Mutations in a minibinder against Streptomyces pyridoxamine 5'-phosphate oxidase

Target sequence: MYANDGFRELDRQECLQLLAKVPVGRIVHTRQALPAVLPVNFALDGDGTVLLRTSAASELVRAIHGSVVAFEADQVDPDTQSGWSVVVTGAATVVTDAAEHERLVRTGPRSWAPAPHEVFVRIAPELVTGRELVGGRSLYGLTP

Starting binder: SKAKKRRRLILEKMLQRAKKQLKELEKALKKNSGHKPLSKIIKILIKNVKEDIVEIKEKLDEVDQ

Folding the sequences together gives this model.
């Protein structure tokens, strides 16, 4: 039986370090006046920008382009009853600069469900918040 | 009604956002006319935004009825 040691608030740098450890998160946005959540694979750009790659024709791009969204990623270890959650909130914009697009084709995230005419979406890290539940030991390479 | 007024305001904000998106995409298309794969992507985005504008205008007409 594991004791619950409580939650620790994470600073921005800790949040970004944790985001780099997982390949999938969730986009949270409003669609038709209701909350919508969609799992997506992602990568981070150097300034903490969240990068997605998906079809230009997708309902996701249509729904989030030009709006503020939340992106959430987490990791939970049920054996140690520990984990973390990070939320990035910011504007979602489609990459339309040719040099940036070509750079991301070469070095950006790969689509797990490839489609024709893929586009890259950037979510600006305007607000980055996170919490860690620390179990019986420090996990994920972070120290107090 | 108050609900009708709120729905109209939401649709108007959506319309202004979509019009802004369209202007930005048209500018990007012109800038990238020599990049064939990206131009095709931008044309798809423009088509979608134009369809959104039509849908929003139809919904605004429905609220006014």
């Amino acid at each position: 039986m594991y004791a619950n040691d409580g939650f620790r608030e994470l600073d921005r740098q800790e949040c970004l370090q944790l985001l780099a450890k997982v390949p999938v998160g969730r986009i949270v946005h409003t669609r038709q006046a209701l909350p919508a959540v969609l799992p997506v694979n992602f990568a981070l750009d150097g300034d903490g920008t969240v990068l997605l790659r998906t079809s230009a024709a997708s309902e996701l791009v249509r729904a989030i382009h030009g709006s503020v969204v939340a992106f959430e990623a987490d990791q939970v270890d049920p054996d140690t009853q520990s984990g973390w959650s990070v939320v990035v909130t910011g504007a979602a914009t489609v990459v339309t600069d040719a040099a940036e697009h070509e750079r991301l084709v070469r070095t950006g995230p790969r689509s797990w469900a490839p489609a024709p005419h893929e586009v890259f979406v950037r979510i600006a890290p305007e607000l980055v918040t996170g919490r860690e539940l620390v179990g019986g030991r420090s996990l994920y390479g972070l120290t107090p | 009604s108050k609900a009708k007024k709120r729905r109209r305001l939401i649709l108007e904000k959506m319309l202004q956002r979509a019009k802004k998106q369209l202007k930005e995409l048209e500018k990007a298309l012109k800038k990238n006319s020599g990049h064939k794969p990206l131009s095709k992507i931008i044309k798809i985005l423009i088509k979608n935004v134009k369809e959104d504008i039509v849908e929003i205008k139809e919904k605004l007409d429905e609220v006014d009825q």

All structures and binding effects described here are computed, not measured.

1. The first round evaluates R17F in the binder's first helix, where R17 only grazes target G66 and S67. The variant is predicted to bind more loosely than the starting design, which remains the running best. No reliable pose emerges, and the sparse original contacts do not explain the loss.

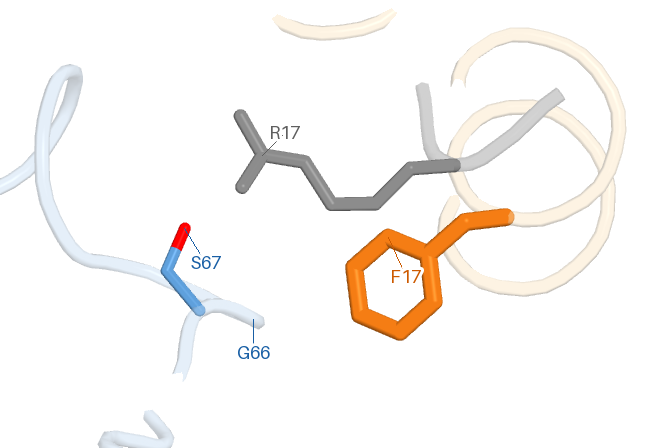
R17F beside target G66 and S67, with the old side chain gray, the new one orange and the target's residues blue. These views use one predicted model apiece and draw its polar contacts as dashes; some don't hold up in repeat predictions, and the text doesn't count them.

2. N48H, in the second helix, replaces an asparagine resting against target R62. The prediction flags essentially no change in affinity, and N48 stays. Histidine keeps that contact and reaches target A57, but, being mostly neutral, it probably offers the arginine little more than asparagine does.

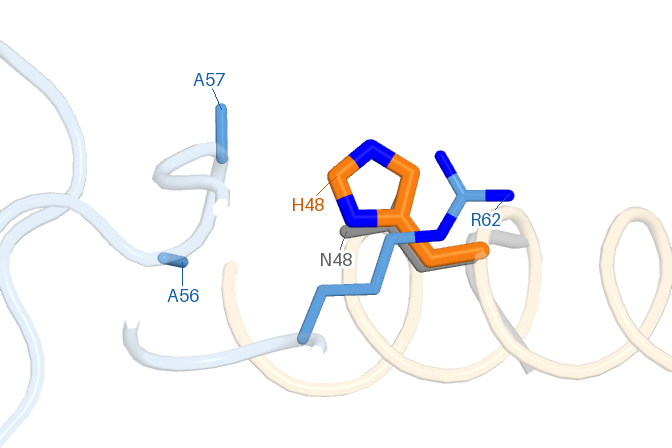
N48H with target A56, A57 and R62.

3. Q21A+L25Y+E51M alters Q21, which hydrogen-bonds to the backbone of target H65; L25, which lies against H65; and E51, which forms a salt bridge with target R62. The computed verdict is neutral for binding, and the set is dropped. Both polar interactions disappear, while binder A21 and V49 meet H65 and Y25 meets target T96. Binder L38 and L45 lose target T96 and V94, respectively. Gains and losses may cancel.

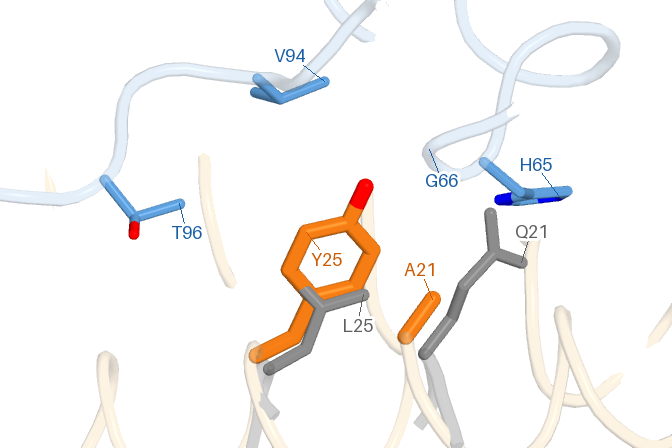
L25Y and Q21A with target H65, G66, V94 and T96.

4. M14Q+I42F+N48E changes M14, which has no stable target contact, I42, which touches target T96, and N48, beside target R62. The predicted call is far better, and this becomes the running best. Q14 meets target Q32, F42 spans target V94 and T96, and E48 forms a salt bridge with R62. Binder R17 gains hydrogen bonds to the target backbone at R62 and A63, although L25, L38 and L45 each shed some packing. Charge pairing and broader nonpolar coverage plausibly help, but no mutation can be credited alone.

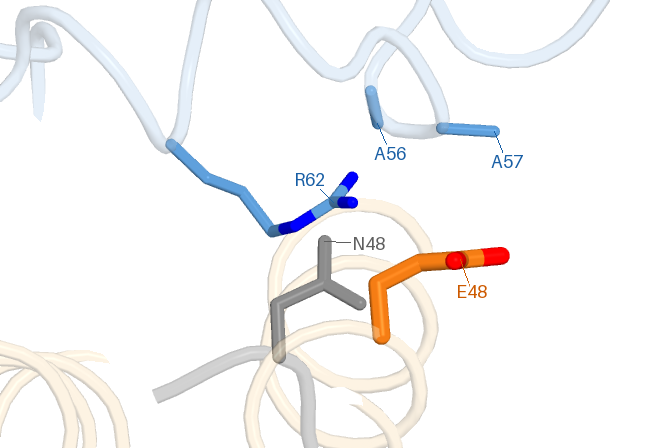
N48E with target A56, A57 and R62.

5. E48D shortens the glutamate paired with target R62. It leaves the binder weaker in the prediction, so E48 stays. Aspartate still makes the salt bridge, and binder I41 picks up target A56, so the contacts do not account for the decline. The longer glutamate may reach the arginine with less strain.

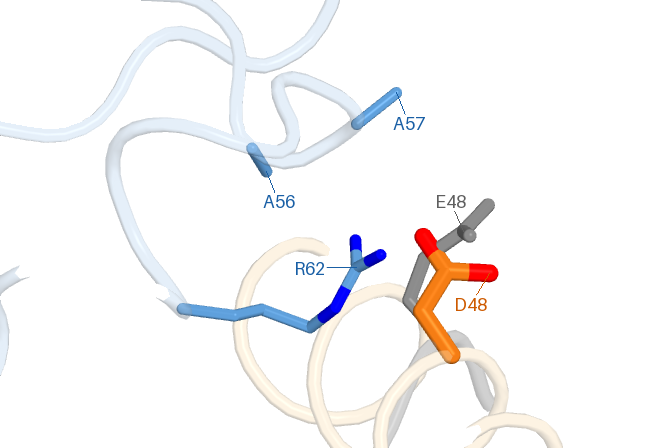
E48D with target A56, A57 and R62.

6. E24D+F42I+E48N shortens E24, which hydrogen-bonds to target H65, and restores the starting residues in place of F42, on target V94 and T96, and E48, on target R62. The resulting binder is predicted to be far looser than the running best and is discarded. D24 has no lasting contact, I42 misses V94, and N48 makes no salt bridge. Binder R17 also loses its bonds to the R62 and A63 backbone. Gains elsewhere, including a salt bridge from binder K31 to target D97, do not compensate. Q14 is still present, which suggests it cannot sustain the earlier improvement alone.

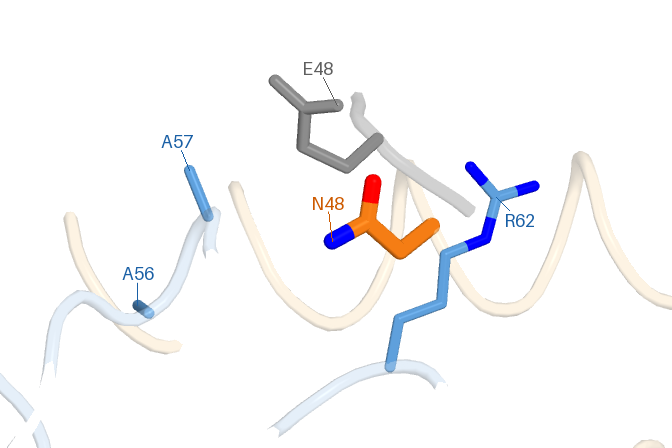
E48N with target A56, A57 and R62.

7. R17N+Q21E+N32S changes residues that hydrogen-bond to the target backbone: R17 at R62, A63 and H65, Q21 at R62 and H65, and N32 at T96. R17 also bonds to target S67. The prediction flags a large affinity loss, and the set is rejected. The variant has no dependable pose. Asparagine and serine may be too short, and glutamate cannot donate a hydrogen bond to a backbone carbonyl.

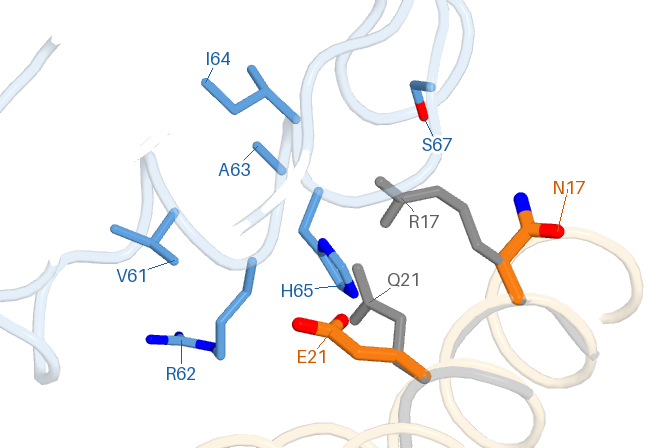
R17N and Q21E, laid onto the earlier design's pose, with target V61 to H65 and S67.

8. R17Y+A28P+H35Y replaces R17 and its hydrogen-bond network, A28 against target T96, and the loop residue H35, which touches target A98 and hydrogen-bonds to E102. The computed verdict is strongly destabilizing for binding, and none is kept. The binder cannot be placed with confidence. Tyrosine cannot reproduce arginine's bonding, and proline may distort the first helix, but their effects cannot be separated from that of H35Y.

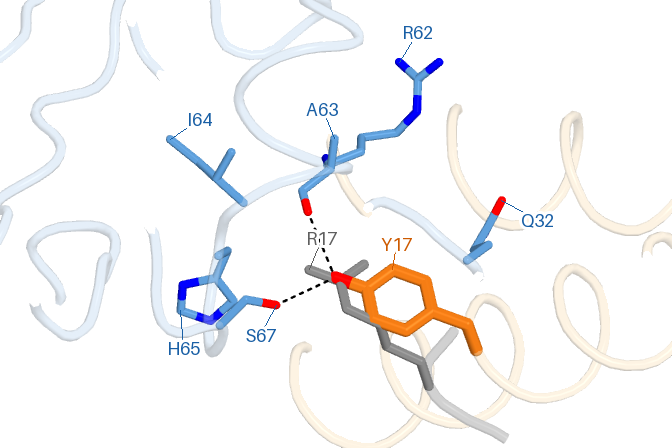
R17Y with target Q32, R62 to H65 and S67.

9. R17M alone changes the arginine bonded to target R62, A63, H65 and S67. The predicted call is far worse, and R17 stays. Methionine merely brushes S67. It is long and flexible but has no side-chain donor, so arginine's polar tip appears to be what matters, consistent with the earlier losses at this position.

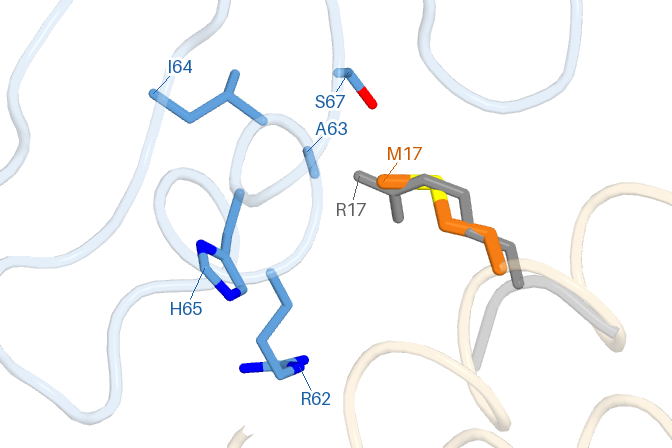
R17M with target R62 to H65 and S67.

10. V49A trims a second-helix valine that sits against target R62. It leaves a binder expected to be weaker, and is not retained. Alanine hardly reaches R62, suggesting that this arginine benefits from nonpolar support along its side chain as well as acidic partners.

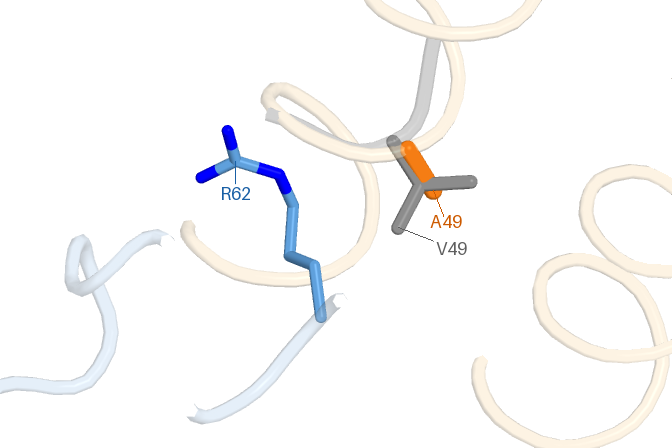
V49A with target R62.

11. This round evaluates I10E+K40R+E48T, where I10 touches target A33, K40 lies against target H117, and E48 pairs with target R62. The variant is predicted to bind far more loosely than the running best and is dropped. No trustworthy pose results. Threonine cannot form the salt bridge and E10 puts charge at a nonpolar contact; either could contribute.

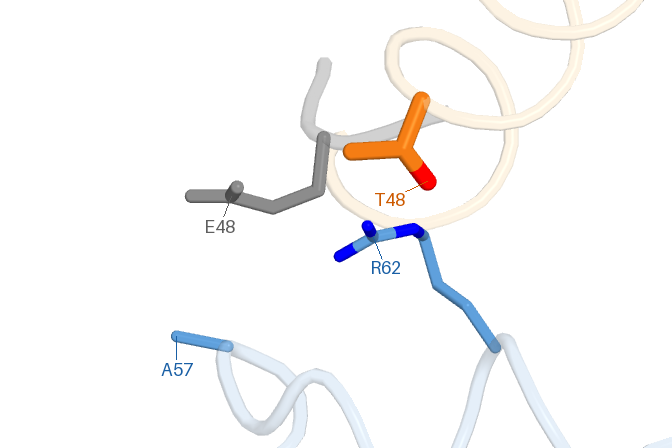
E48T with target A57 and R62.

12. K20R+K40E+I44E changes K20, which has no persistent target contact, K40 on target H117, and I44 on target A56, A57 and H117. The prediction flags a large affinity loss, so the running best stands. R20 remains unengaged and E40 still touches H117, but E44 keeps only the alanines. A carboxylate probably suits that nonpolar patch poorly, and both new acids may be repelled by nearby target E118.

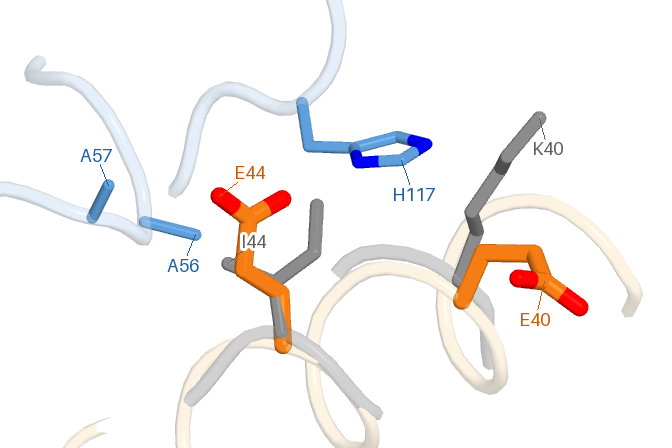
I44E and K40E with target A56, A57 and H117.

13. L45E+E48T+K59R replaces L45, packed against target A56 and V61, E48, paired with target R62, and K59, which skims target Q32. The computed verdict is strongly destabilizing for binding, and the set is discarded. The pose is uncertain. Burying a charge at position 45 while removing the neighboring salt bridge is a plausible cause.

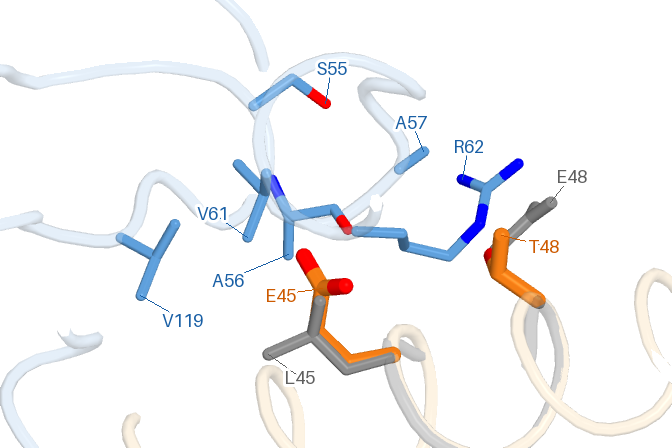
L45E and E48T, laid onto the earlier design's pose, with target S55, A56, A57, V61, R62 and V119.

14. L38T+I41M+F42K alters the start of the second helix, where L38 meets target A98 and H101, I41 meets H117 and V119, and F42 covers V94 and T96. The predicted call is far worse, and nothing carries forward. No convincing pose is found. Polar threonine and charged lysine likely weaken this hydrophobic face, while the effect of methionine is unresolved.

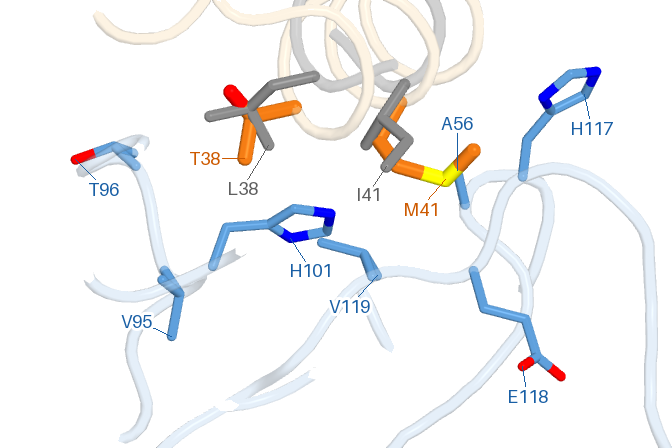
I41M and L38T, laid onto the earlier design's pose, with target A56, V95, T96, H101 and H117 to V119.

15. A28S adds a hydroxyl to the alanine facing target T96. It leaves a weaker binder by prediction, so A28 stays. Serine keeps the contact without gaining a hydrogen bond to the target. The cost may come from burying the hydroxyl or from serine's lower helix propensity.

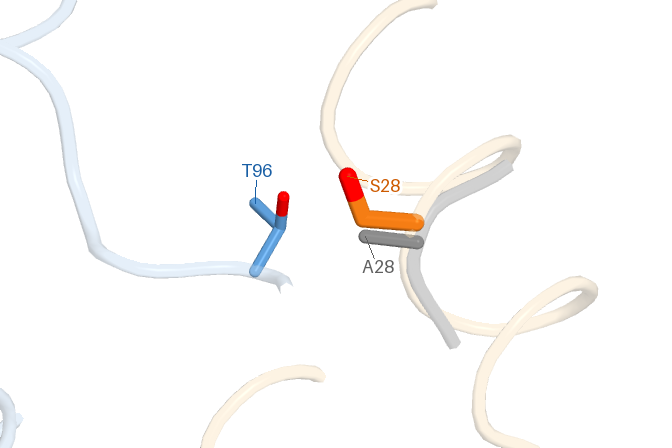
A28S with target T96.

16. Under evaluation is I41A, which shrinks a residue touching target H117 and V119. The resulting binder is predicted to be tighter and becomes the running best. A41 keeps H117 but loses V119, and binder L45 shifts from target A56 to R62. The contacts offer no clear explanation; less crowding or alanine's high helix propensity may help.

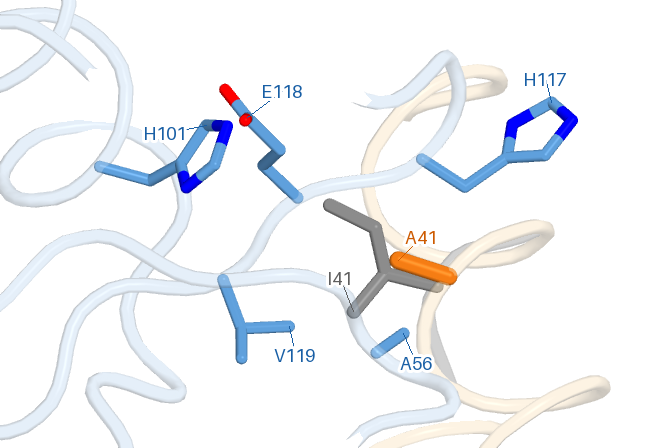
I41A with target A56, H101 and H117 to V119.

17. L25F enlarges a first-helix leucine that has had no consistent target contact since round 4. The prediction flags an affinity gain, and the mutation is kept. F25 packs against target H65 and V94, and binder L45 returns from target R62 to A56. The ring probably fills space that leucine leaves open. Tyrosine here brought no net gain in round 3, but it came with other mutations and met target T96 instead.

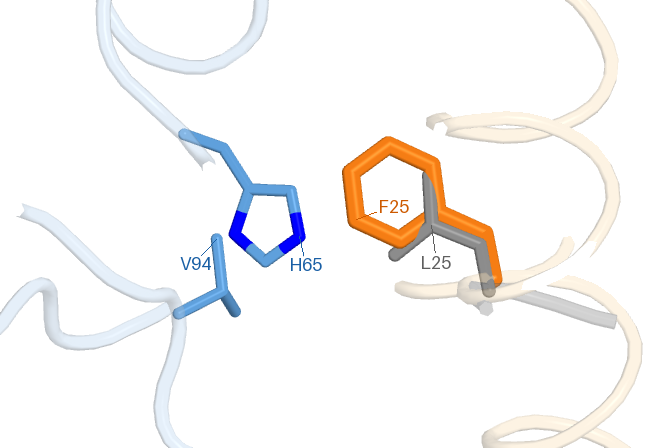
L25F with target H65 and V94.

The best design overall carries M14Q+L25F+I41A+I42F+N48E. It is predicted to bind far better than the start, with a confidently modelled interface.

Final binder: SKAKKRRRLILEKQLQRAKKQLKEFEKALKKNSGHKPLSKAFKILIKEVKEDIVEIKEKLDEVDQ

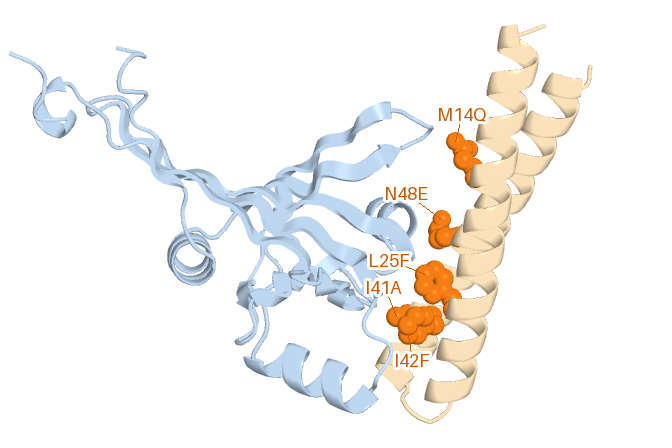
The final complex, with the target pale blue, the binder pale orange and side chains that differ from the start as orange spheres.

For this target, the predictions favor hydrogen-bond donors along the target backbone from R62 to H65, supplied by binder R17 and Q21, with E24 also bonding to H65. Target R62 is best served by acids and nonpolar support: glutamate rather than aspartate at binder position 48, alongside D52 and V49. The target surface spanning H65, V94 and T96 suits phenylalanine at binder positions 25 and 42 and alanine at 28. Hydrophobic binder I44 and L45 cover target A56, A57 and V61, while position 41 does better with alanine than isoleucine. Binder N32, H35 and L38 hold the target stretch from T96 to E102, although none is tested alone.

The predictions argue against replacing binder R17, shortening E48 or V49, or adding a hydroxyl at position 28. On the less direct evidence of combined mutations, they also disfavor proline in the first helix and polar or charged residues at binder positions 38, 42, 44 and 45.